The target is the B3 domain-containing protein At1g16640 from Arabidopsis thaliana.

Target sequence: MADTGEVQFMKPFISEKSSKSLEIPLGFNEYFPAPFPITVDLLDYSGRSWTVRMKKRGEKVFLTVGWENFVKDNNLEDGKYLQFIYDRDRTFYVIIYGHNMCSEYRDFPQVAVEVDDYENGEEEEDGDDQDKHQ

Starting binder: NPYISQYDFLLILIATVRELKELGDYSSENIDKVTEEFAKENGLSPEITENLRKNVYKAIERVKARQ

Predicted starting complex, target first:
Amino acid sequence: MADTGEVQFMKPFISEKSSKSLEIPLGFNEYFPAPFPITVDLLDYSGRSWTVRMKKRGEKVFLTVGWENFVKDNNLEDGKYLQFIYDRDRTFYVIIYGHNMCSEYRDFPQVAVEVDDYENGEEEEDGDDQDKHQ
Amino acid sequence: NPYISQYDFLLILIATVRELKELGDYSSENIDKVTEEFAKENGLSPEITENLRKNVYKAIERVKARQ
């Protein structure tokens, strides 16, 4: 659940629009610090990172140089959804969801923190899953 | 549920890194201390706490590299 301490947005990945750059939602601009950060890091929960240039054009902000590497390294394709959690500095934490964004209510992806054999029984490969995962 | 969501995990990670940045002390002693404090406050299992710690170290490395 999003809380009041984190600023975030969610967007579908649309390959025709977002393969080379990603537009940040307009309502997000107020959260960027001064001076405007020229680059940001995208981090995932496993600790991978990508440095990406941010470019401001008028009120619109785009992730530009470096974004394509994120797309490639994560095999992004139509049907994926992206959630960006901003630290109000120079980092976006990114979560990638599978092909069930628009009907997410009941298909919210199950995710696990890196799990070793310690507990032995976590998995979720049950029922409605064929297209859900990661 | 025996798992923490990626979202909840990242919120804890963000908060931990933010506290370290505010303190300005990136010694391993302080990183471990603050990480354990956040893990305890959030009821994390030992295994998830270790994953958090690893990610905090990685995040702090990036913070230091950008300075």
């Amino acid at each position: 659940m999003a809380d009041t301490g984190e600023v975030q947005f969610m967007k579908p990945f649309i390959s025709e629009k977002s393969s080379k750059s990603l537009e940040i939602p307009l309502g997000f601009n107020e959260y960027f610090p001064a001076p405007f950060p020229i680059t940001v890091d995208l981090l995932d929960y496993s600790g991978r990172s990508w440095t990406v240039r941010m470019k401001k054009r008028g009120e619109k902000v785009f992730l530009t140089v470096g974004w394509e590497n994120f797309v490639k390294d994560n095999n992004l394709e139509d049907g994926k959804y992206l959630q960006f959690i901003y630290d109000r500095d120079r980092t976006f934490y990114v979560i990638i969801y599978g092909h069930n964004m628009c009907s997410e209510y009941r298909d919210f992806p199950q995710v696990a923190v890196e799990v070793d054999d310690y507990e032995n029984g976590e998995e979720e490969e049950d029922g409605d899953d064929q297209d859900k995962h990661q | 549920n025996p798992y923490i969501s990626q979202y909840d995990f990242l919120l804890i990670l963000i908060a931990t890194v933010r506290e370290l940045k505010e303190l300005g002390d990136y010694s391993s002693e302080n990183i471990d201390k603050v990480t354990e404090e956040f893990a305890k406050e959030n009821g994390l299992s030992p295994e998830i706490t270790e994953n958090l710690r690893k990610n905090v170290y990685k995040a702090i490395e990036r913070v230091k590299a950008r300075q």

All structures and binding outcomes here are computed predictions rather than measurements.

What does Ala15Ser + Ser28Pro + Glu41Gln do to the starting binder?

Result: The score is essentially unchanged, so the starting design remains the current lead. None of the original residues has a steady target contact. In a shifted pose, Ser15 in helix 1 grazes the target's Glu6 and Asp116. In helix 2, Pro28 stays clear while Gln41 rests against target Tyr118. Losses elsewhere, including binder Leu13 against target Tyr93, may offset these additions.

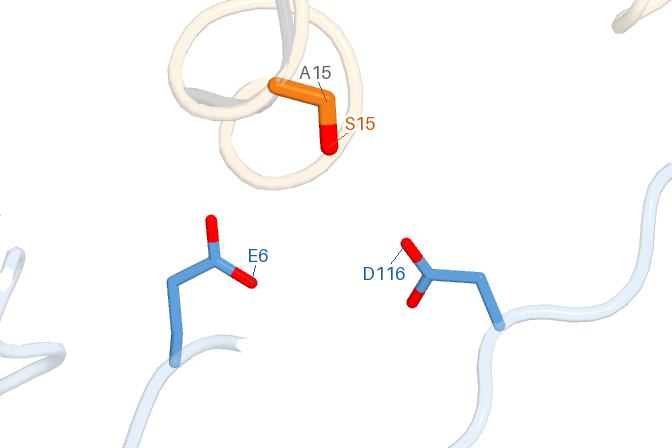
Ala15Ser near target Glu6 and Asp116, with the old binder laid onto the new pose; the old side chain is gray, the new one orange and the target's residues blue. Dashes in these pictures mark polar contacts in a single prediction; the text counts only contacts that most of the models share.

How does Tyr7Trp + Leu11His + Lys21Thr fare in helix 1?

Result: The calculation strongly disfavors this mutant. In the current lead, Tyr7 hydrogen-bonds to target Gln8 and lies against Gln83, Ile85 and Ile95 on the target's strands. Leu11 touches target Glu6, and Lys21 forms salt bridges with target Asp87 and Asp89. The mutant cannot be placed reliably. A bulkier ring, a more polar side chain and a lost charge could each be responsible.

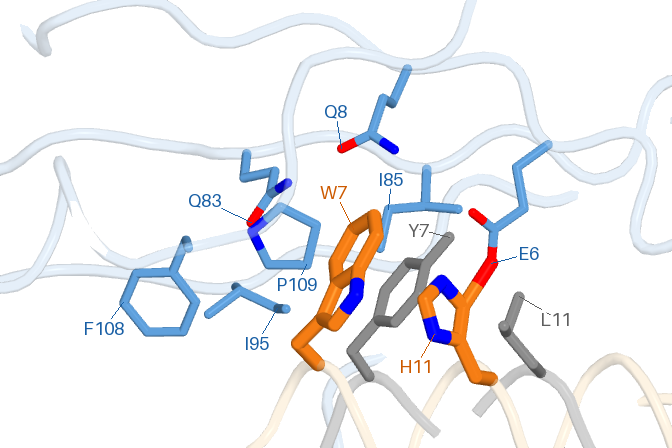
Tyr7Trp and Leu11His, with target residues including Glu6, Gln8, Gln83, Ile85 and Ile95.

What about Ile4Met + Ile14Leu?

Result: The pair is inferior by the score. Ile4, in the binder's opening loop, only brushes target Val111 and Ala112, whereas Ile14 in helix 1 sits against target Ile85 and Tyr93. Leucine branches differently and may fit that surface less well, but the mutant has no dependable pose and neither mutation is tested alone.

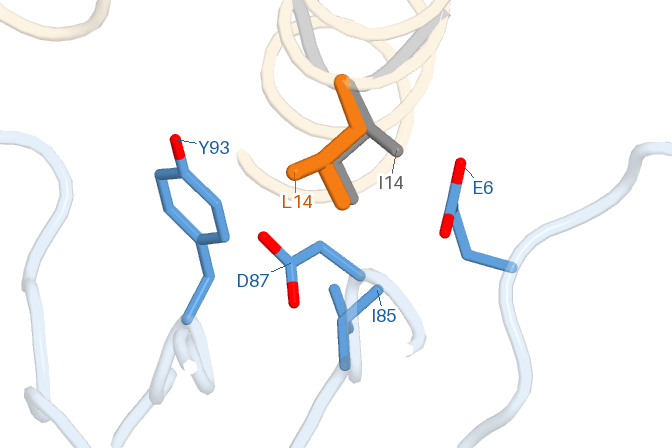
Ile14Leu beside target Glu6, Ile85, Asp87 and Tyr93, with the old binder overlaid on the new pose.

What happens with Asn51Gln + Ala59Tyr in helix 3?

Result: This mutant is predicted to bind more tightly and becomes the current lead, carrying both mutations forward. Ala59 has no steady contact, but in the shifted pose Tyr59 hydrogen-bonds to target Asp87 and leans on target Thr91 and Tyr93. Position 51 exchanges contact with target Glu114 for a light touch on target Tyr45 and Ser46. Tyrosine plausibly helps by reaching the strands with both a ring and a hydroxyl, though the gain belongs to the pair.

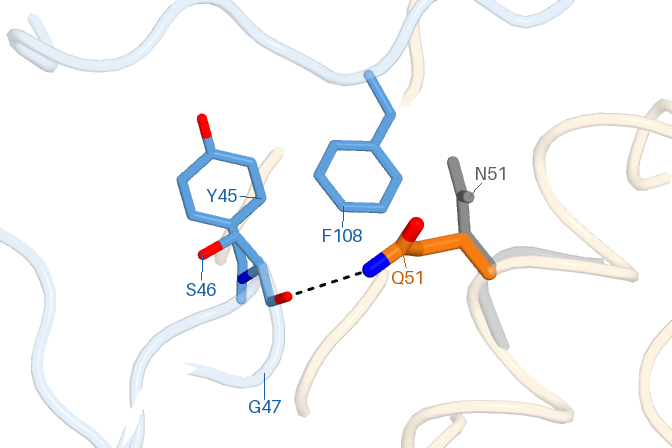
Asn51Gln near target Tyr45, Ser46, Gly47 and Phe108, with the old binder overlaid on the new pose.

How does the complex respond to the charge reversal Arg66Asp?

Result: The mutation is predicted to destabilize it greatly. At the end of helix 3, Arg66 forms a salt bridge with target Asp41 and hydrogen-bonds to the target's Thr91 and Arg90 backbone, despite Arg90's like charge. Asp66 pairs with Arg90 instead, but sits near the negative Asp41, and the pose moves. Arginine's reach and its pairing with Asp41 appear to matter more than relieving the repulsion from Arg90.

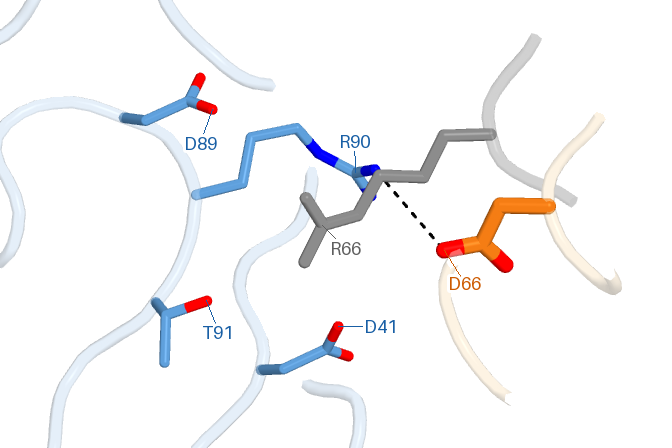
Arg66Asp with target Asp41, Asp89, Arg90 and Thr91.

What is the effect of Pro2Asn in the opening loop?

Result: It is disfavored by the calculation. Pro2 skims target Val111, while Asn2 meets target Val113 and hydrogen-bonds to the backbone of target Asp117. As the pose shifts, however, binder Phe9 loses its packing against target Tyr45, and binder Asn55 its hydrogen bond to that residue's backbone. New contacts on the target's tail seem poor compensation.

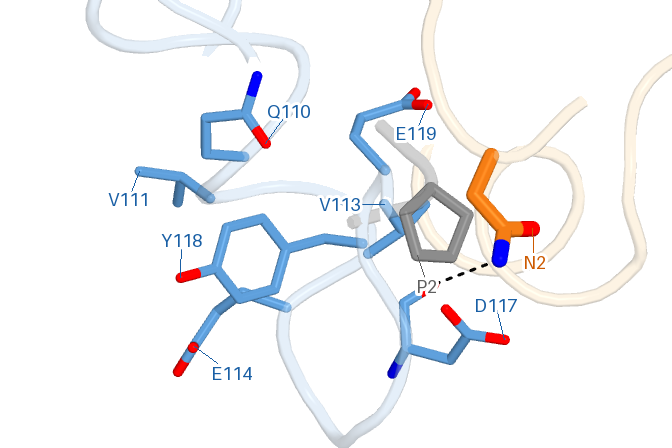
Pro2Asn with target residues including Val111, Val113 and Asp117.

Where does Arg62Lys in helix 3 leave the design?

Result: Predicted binding is about the same, and the current lead stays. Arg62 lies against target Leu43 and Ser49 and hydrogen-bonds to the serine. Lysine keeps that bond but gives up the packing, which suggests that arginine's packing here brings little net benefit.

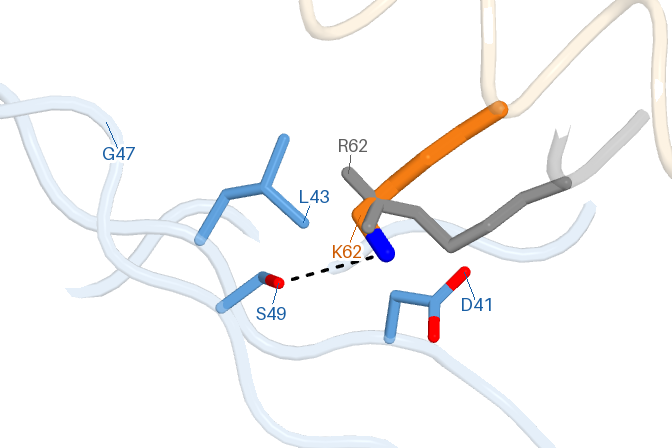
Arg62Lys with target Asp41, Leu43, Gly47 and Ser49.

And Lys58Ser, one helical turn away?

Result: The calculation has no clear preference, so Lys58 is retained. Lysine rests on target Gly47, which the shorter serine hardly reaches. The pose shifts, adding contacts from the binder's opening loop and losing the hydrogen bond from binder Tyr7 to target Gln8. The long side chain appears dispensable.

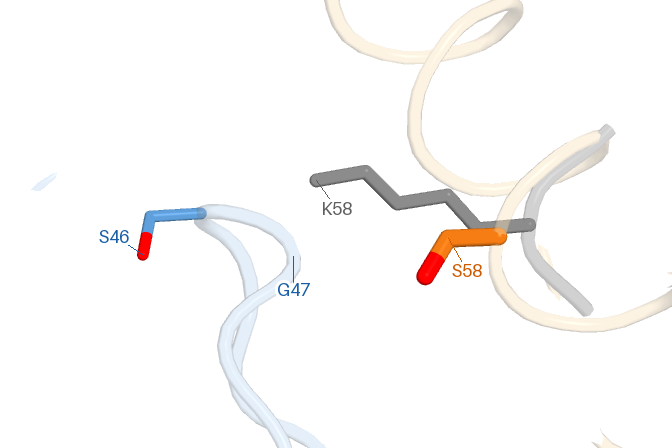
Lys58Ser next to target Ser46 and Gly47.

What comes of Asn1Gln + Gln6Glu?

Result: Much weaker binding is predicted. Position 1 goes from no steady contact to grazing target Ala112. In helix 1, Glu6 keeps glutamine's packing against target Tyr45 and Ile95 and adds a backbone hydrogen bond with target Arg106, but binder Phe9, Lys58 and Tyr59 lose contacts as the pose moves. A negative charge beside a hydrophobic patch on an acidic target may be costly, although this mutant does not isolate it.

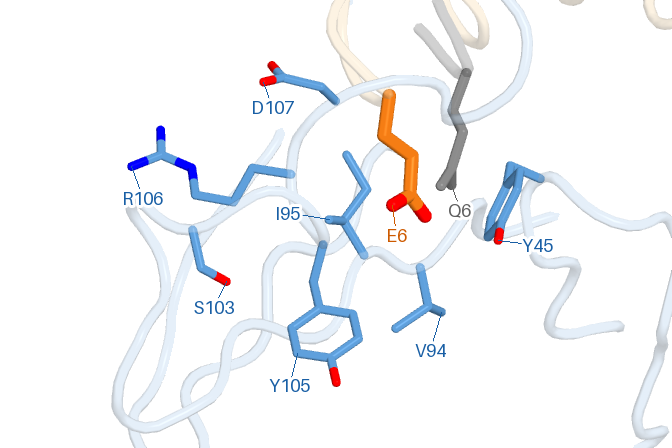
Gln6Glu with target residues including Tyr45, Ile95 and Arg106.

How does Leu10Phe in helix 1 compare?

Result: It is probably inferior by the score and is not kept. Leu10 nestles among target Tyr45, Tyr93 and Ile95. Phenylalanine keeps these neighbors and also reaches target Asp44 and Ile85, but binder Tyr7 loses its hydrogen bond to target Gln8 and its packing against Ile95. The larger ring may nudge the helix out of place.

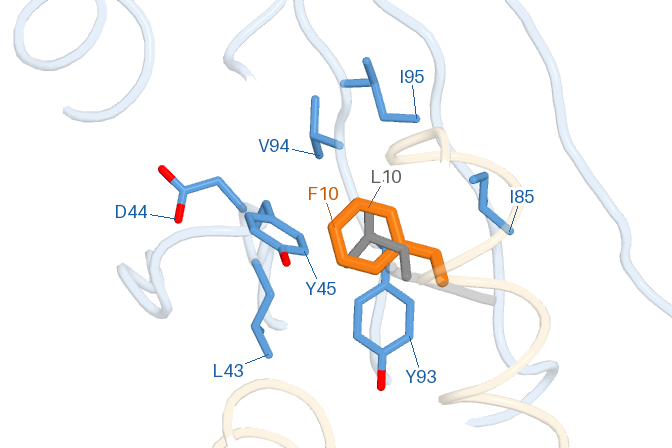
Leu10Phe among target residues including Asp44, Tyr45, Ile85, Tyr93 and Ile95.

What does Asn55Ala + Arg62Lys do in helix 3?

Result: The combination is predicted to destabilize the complex. Asn55 hydrogen-bonds to the backbone of target Tyr45 and Gly47, which alanine's methyl group cannot do. Lys62 keeps the bond to target Ser49 and gains a salt bridge with target Asp41. Since Arg62Lys alone is about neutral, losing the asparagine is the likely cause.

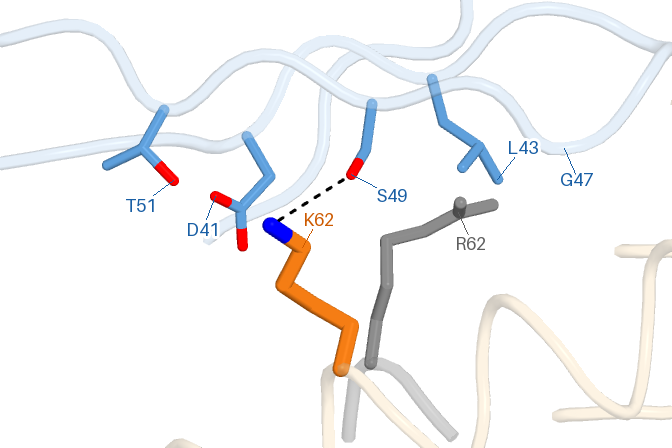
Arg62Lys with target Asp41, Leu43, Gly47, Ser49 and Thr51.

Back in the opening loop, what about Pro2Trp + Tyr3Asn?

Result: The mutant is roughly level by the score and is set aside. Trp2 loses proline's faint contact with target Val111, while Asn3 settles against target Gln110, which Tyr3 only brushes. Other contacts come and go as the pose shifts, suggesting that this loop has several comparable ways to meet the target's tail.

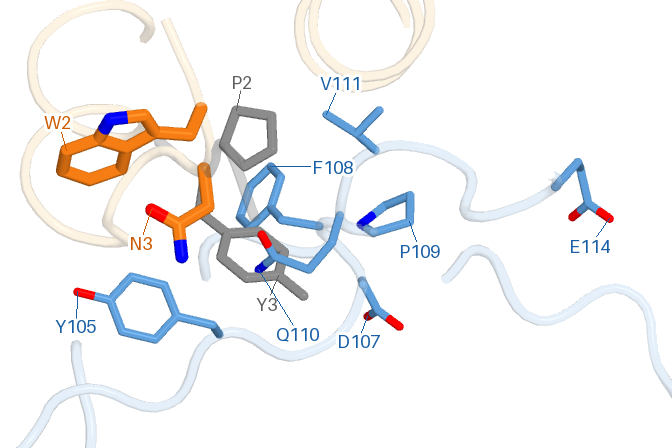
Pro2Trp and Tyr3Asn, with target residues including Gln110 and Val111.

How does Arg62Val fare?

Result: The calculation favors it, and Val62 joins the current lead. Arginine's contacts with target Leu43 and Ser49, hydrogen bond included, give way to valine resting against target Asp41 in a shifted pose. With lysine about neutral here, one reading is that a short side chain lets helix 3 settle better than either long, charged one.

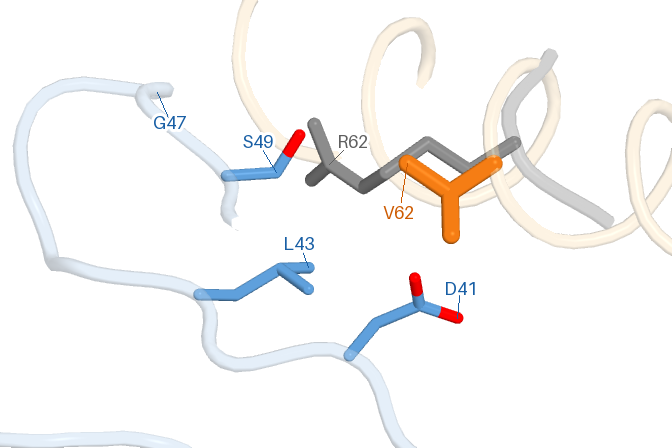
Arg62Val with target Asp41, Leu43, Gly47 and Ser49.

What follows from Glu47Ala in helix 3?

Result: It is superior by the score and is carried forward. Neither side chain has a steady target contact, so direct interactions do not explain the gain. Elsewhere, binder Ile4 and Phe9 pick up target Phe108, and binder Asn55 adds a hydrogen bond to the backbone of target Asp44. Alanine may steady the helix, or removing a negative charge may ease repulsion from the acidic target.

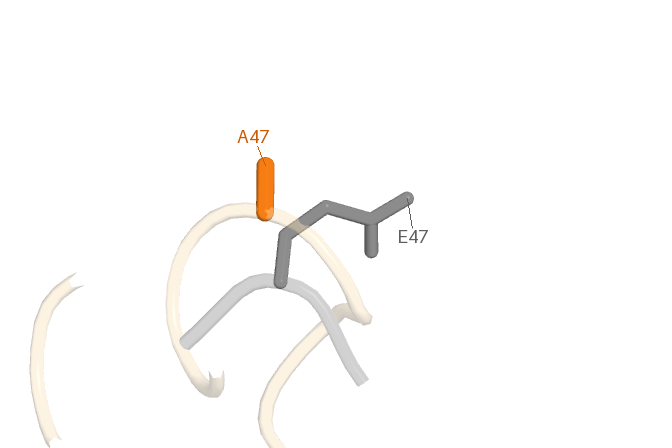
Glu47Ala, with no target residue close enough to draw.

What happens with Ile14His + Asn55Phe?

Result: This mutant is predicted to bind far more weakly. In the current lead, Ile14 touches target Glu6 and Tyr93, and Asn55 hydrogen-bonds to the backbone of target Asp44, Tyr45 and Gly47. No trustworthy pose emerges for the mutant. Like alanine, phenylalanine cannot supply those bonds, but the histidine may share the blame.

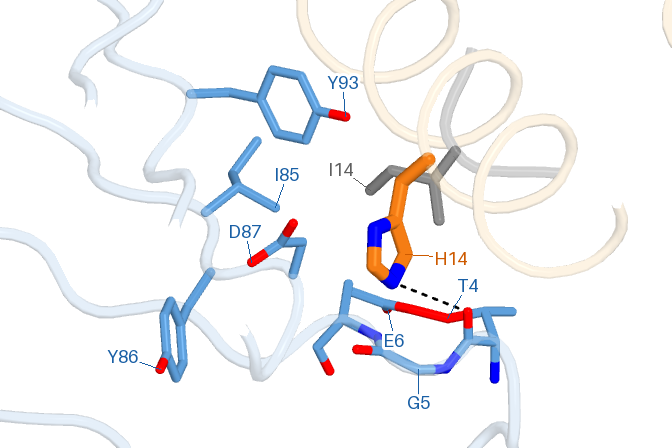
Ile14His with target residues including Glu6, Ile85, Asp87 and Tyr93.

How does Asn1Gln + Ile14Lys + Glu37Lys compare?

Result: Together these mutations are predicted to stabilize the complex, and all are kept. Lys14 turns isoleucine's simple contact with target Glu6 into a salt bridge while lying along target Ile85, Asp87 and Tyr93. Its hydrocarbon stem and charged tip seem suited to this hydrophobic patch with acidic edges. The pose shifts, and binder Arg18 loses its own bridge to Glu6 as binder Lys21 gains one to target Asp89. Gln1 only grazes target Glu114, and Lys37 in helix 2 has no steady contact, though its charge could help from a distance. No single mutation can take the credit.

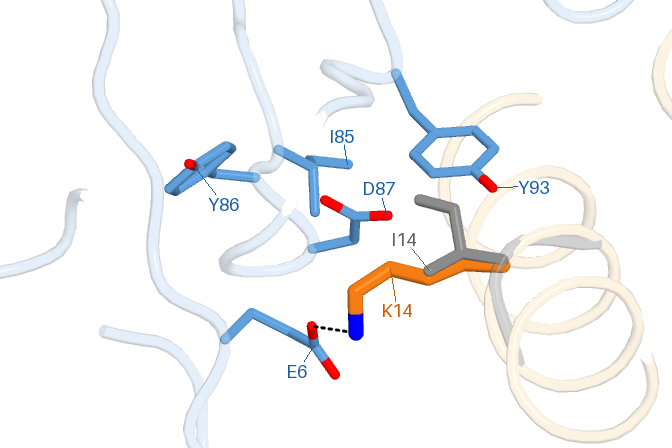
Ile14Lys near target Glu6, Ile85, Asp87 and Tyr93, with the old binder overlaid on the new pose.

That mutant is the best design overall, far superior to the start by the score and with a confidently predicted interface. It carries Asn1Gln + Ile14Lys + Glu37Lys + Glu47Ala + Asn51Gln + Ala59Tyr + Arg62Val.

Final binder: QPYISQYDFLLILKATVRELKELGDYSSENIDKVTEKFAKENGLSPAITEQLRKNVYKYIEVVKARQ

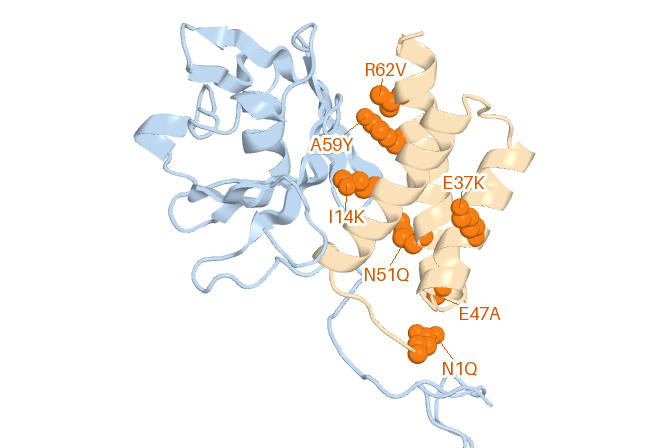
The whole final complex, with the target pale blue, the binder pale orange and the side chains that differ from the start as orange spheres.

The predictions favor a binder that lays hydrophobic side chains from helix 1 across the target's Leu43, Tyr45, Ile85, Tyr93 and Ile95. Binder Tyr7, Phe9, Leu10, Leu11 and Leu13 supply that surface, with a neutral Gln6 alongside. At its edge, binder Lys14 pairs with target Glu6, and binder Lys21 with target Asp87 and Asp89.

On helix 3, they favor Asn55 for hydrogen bonding to the target's backbone around Tyr45, a compact valine at 62, and Arg66 facing target Asp41. Binder Tyr59, favored together with Gln51, ends up hydrogen-bonded to target Asp41 and Thr91. Removing acidic residues away from the interface may also help.

The calculations argue against an acid at binder position 66 and possibly at 6, a nonpolar side chain at 55, and probably extra bulk at 10. Added contacts between the binder's opening loop and the target's tail are a poor guide, since they appear in favored, neutral and disfavored mutants alike.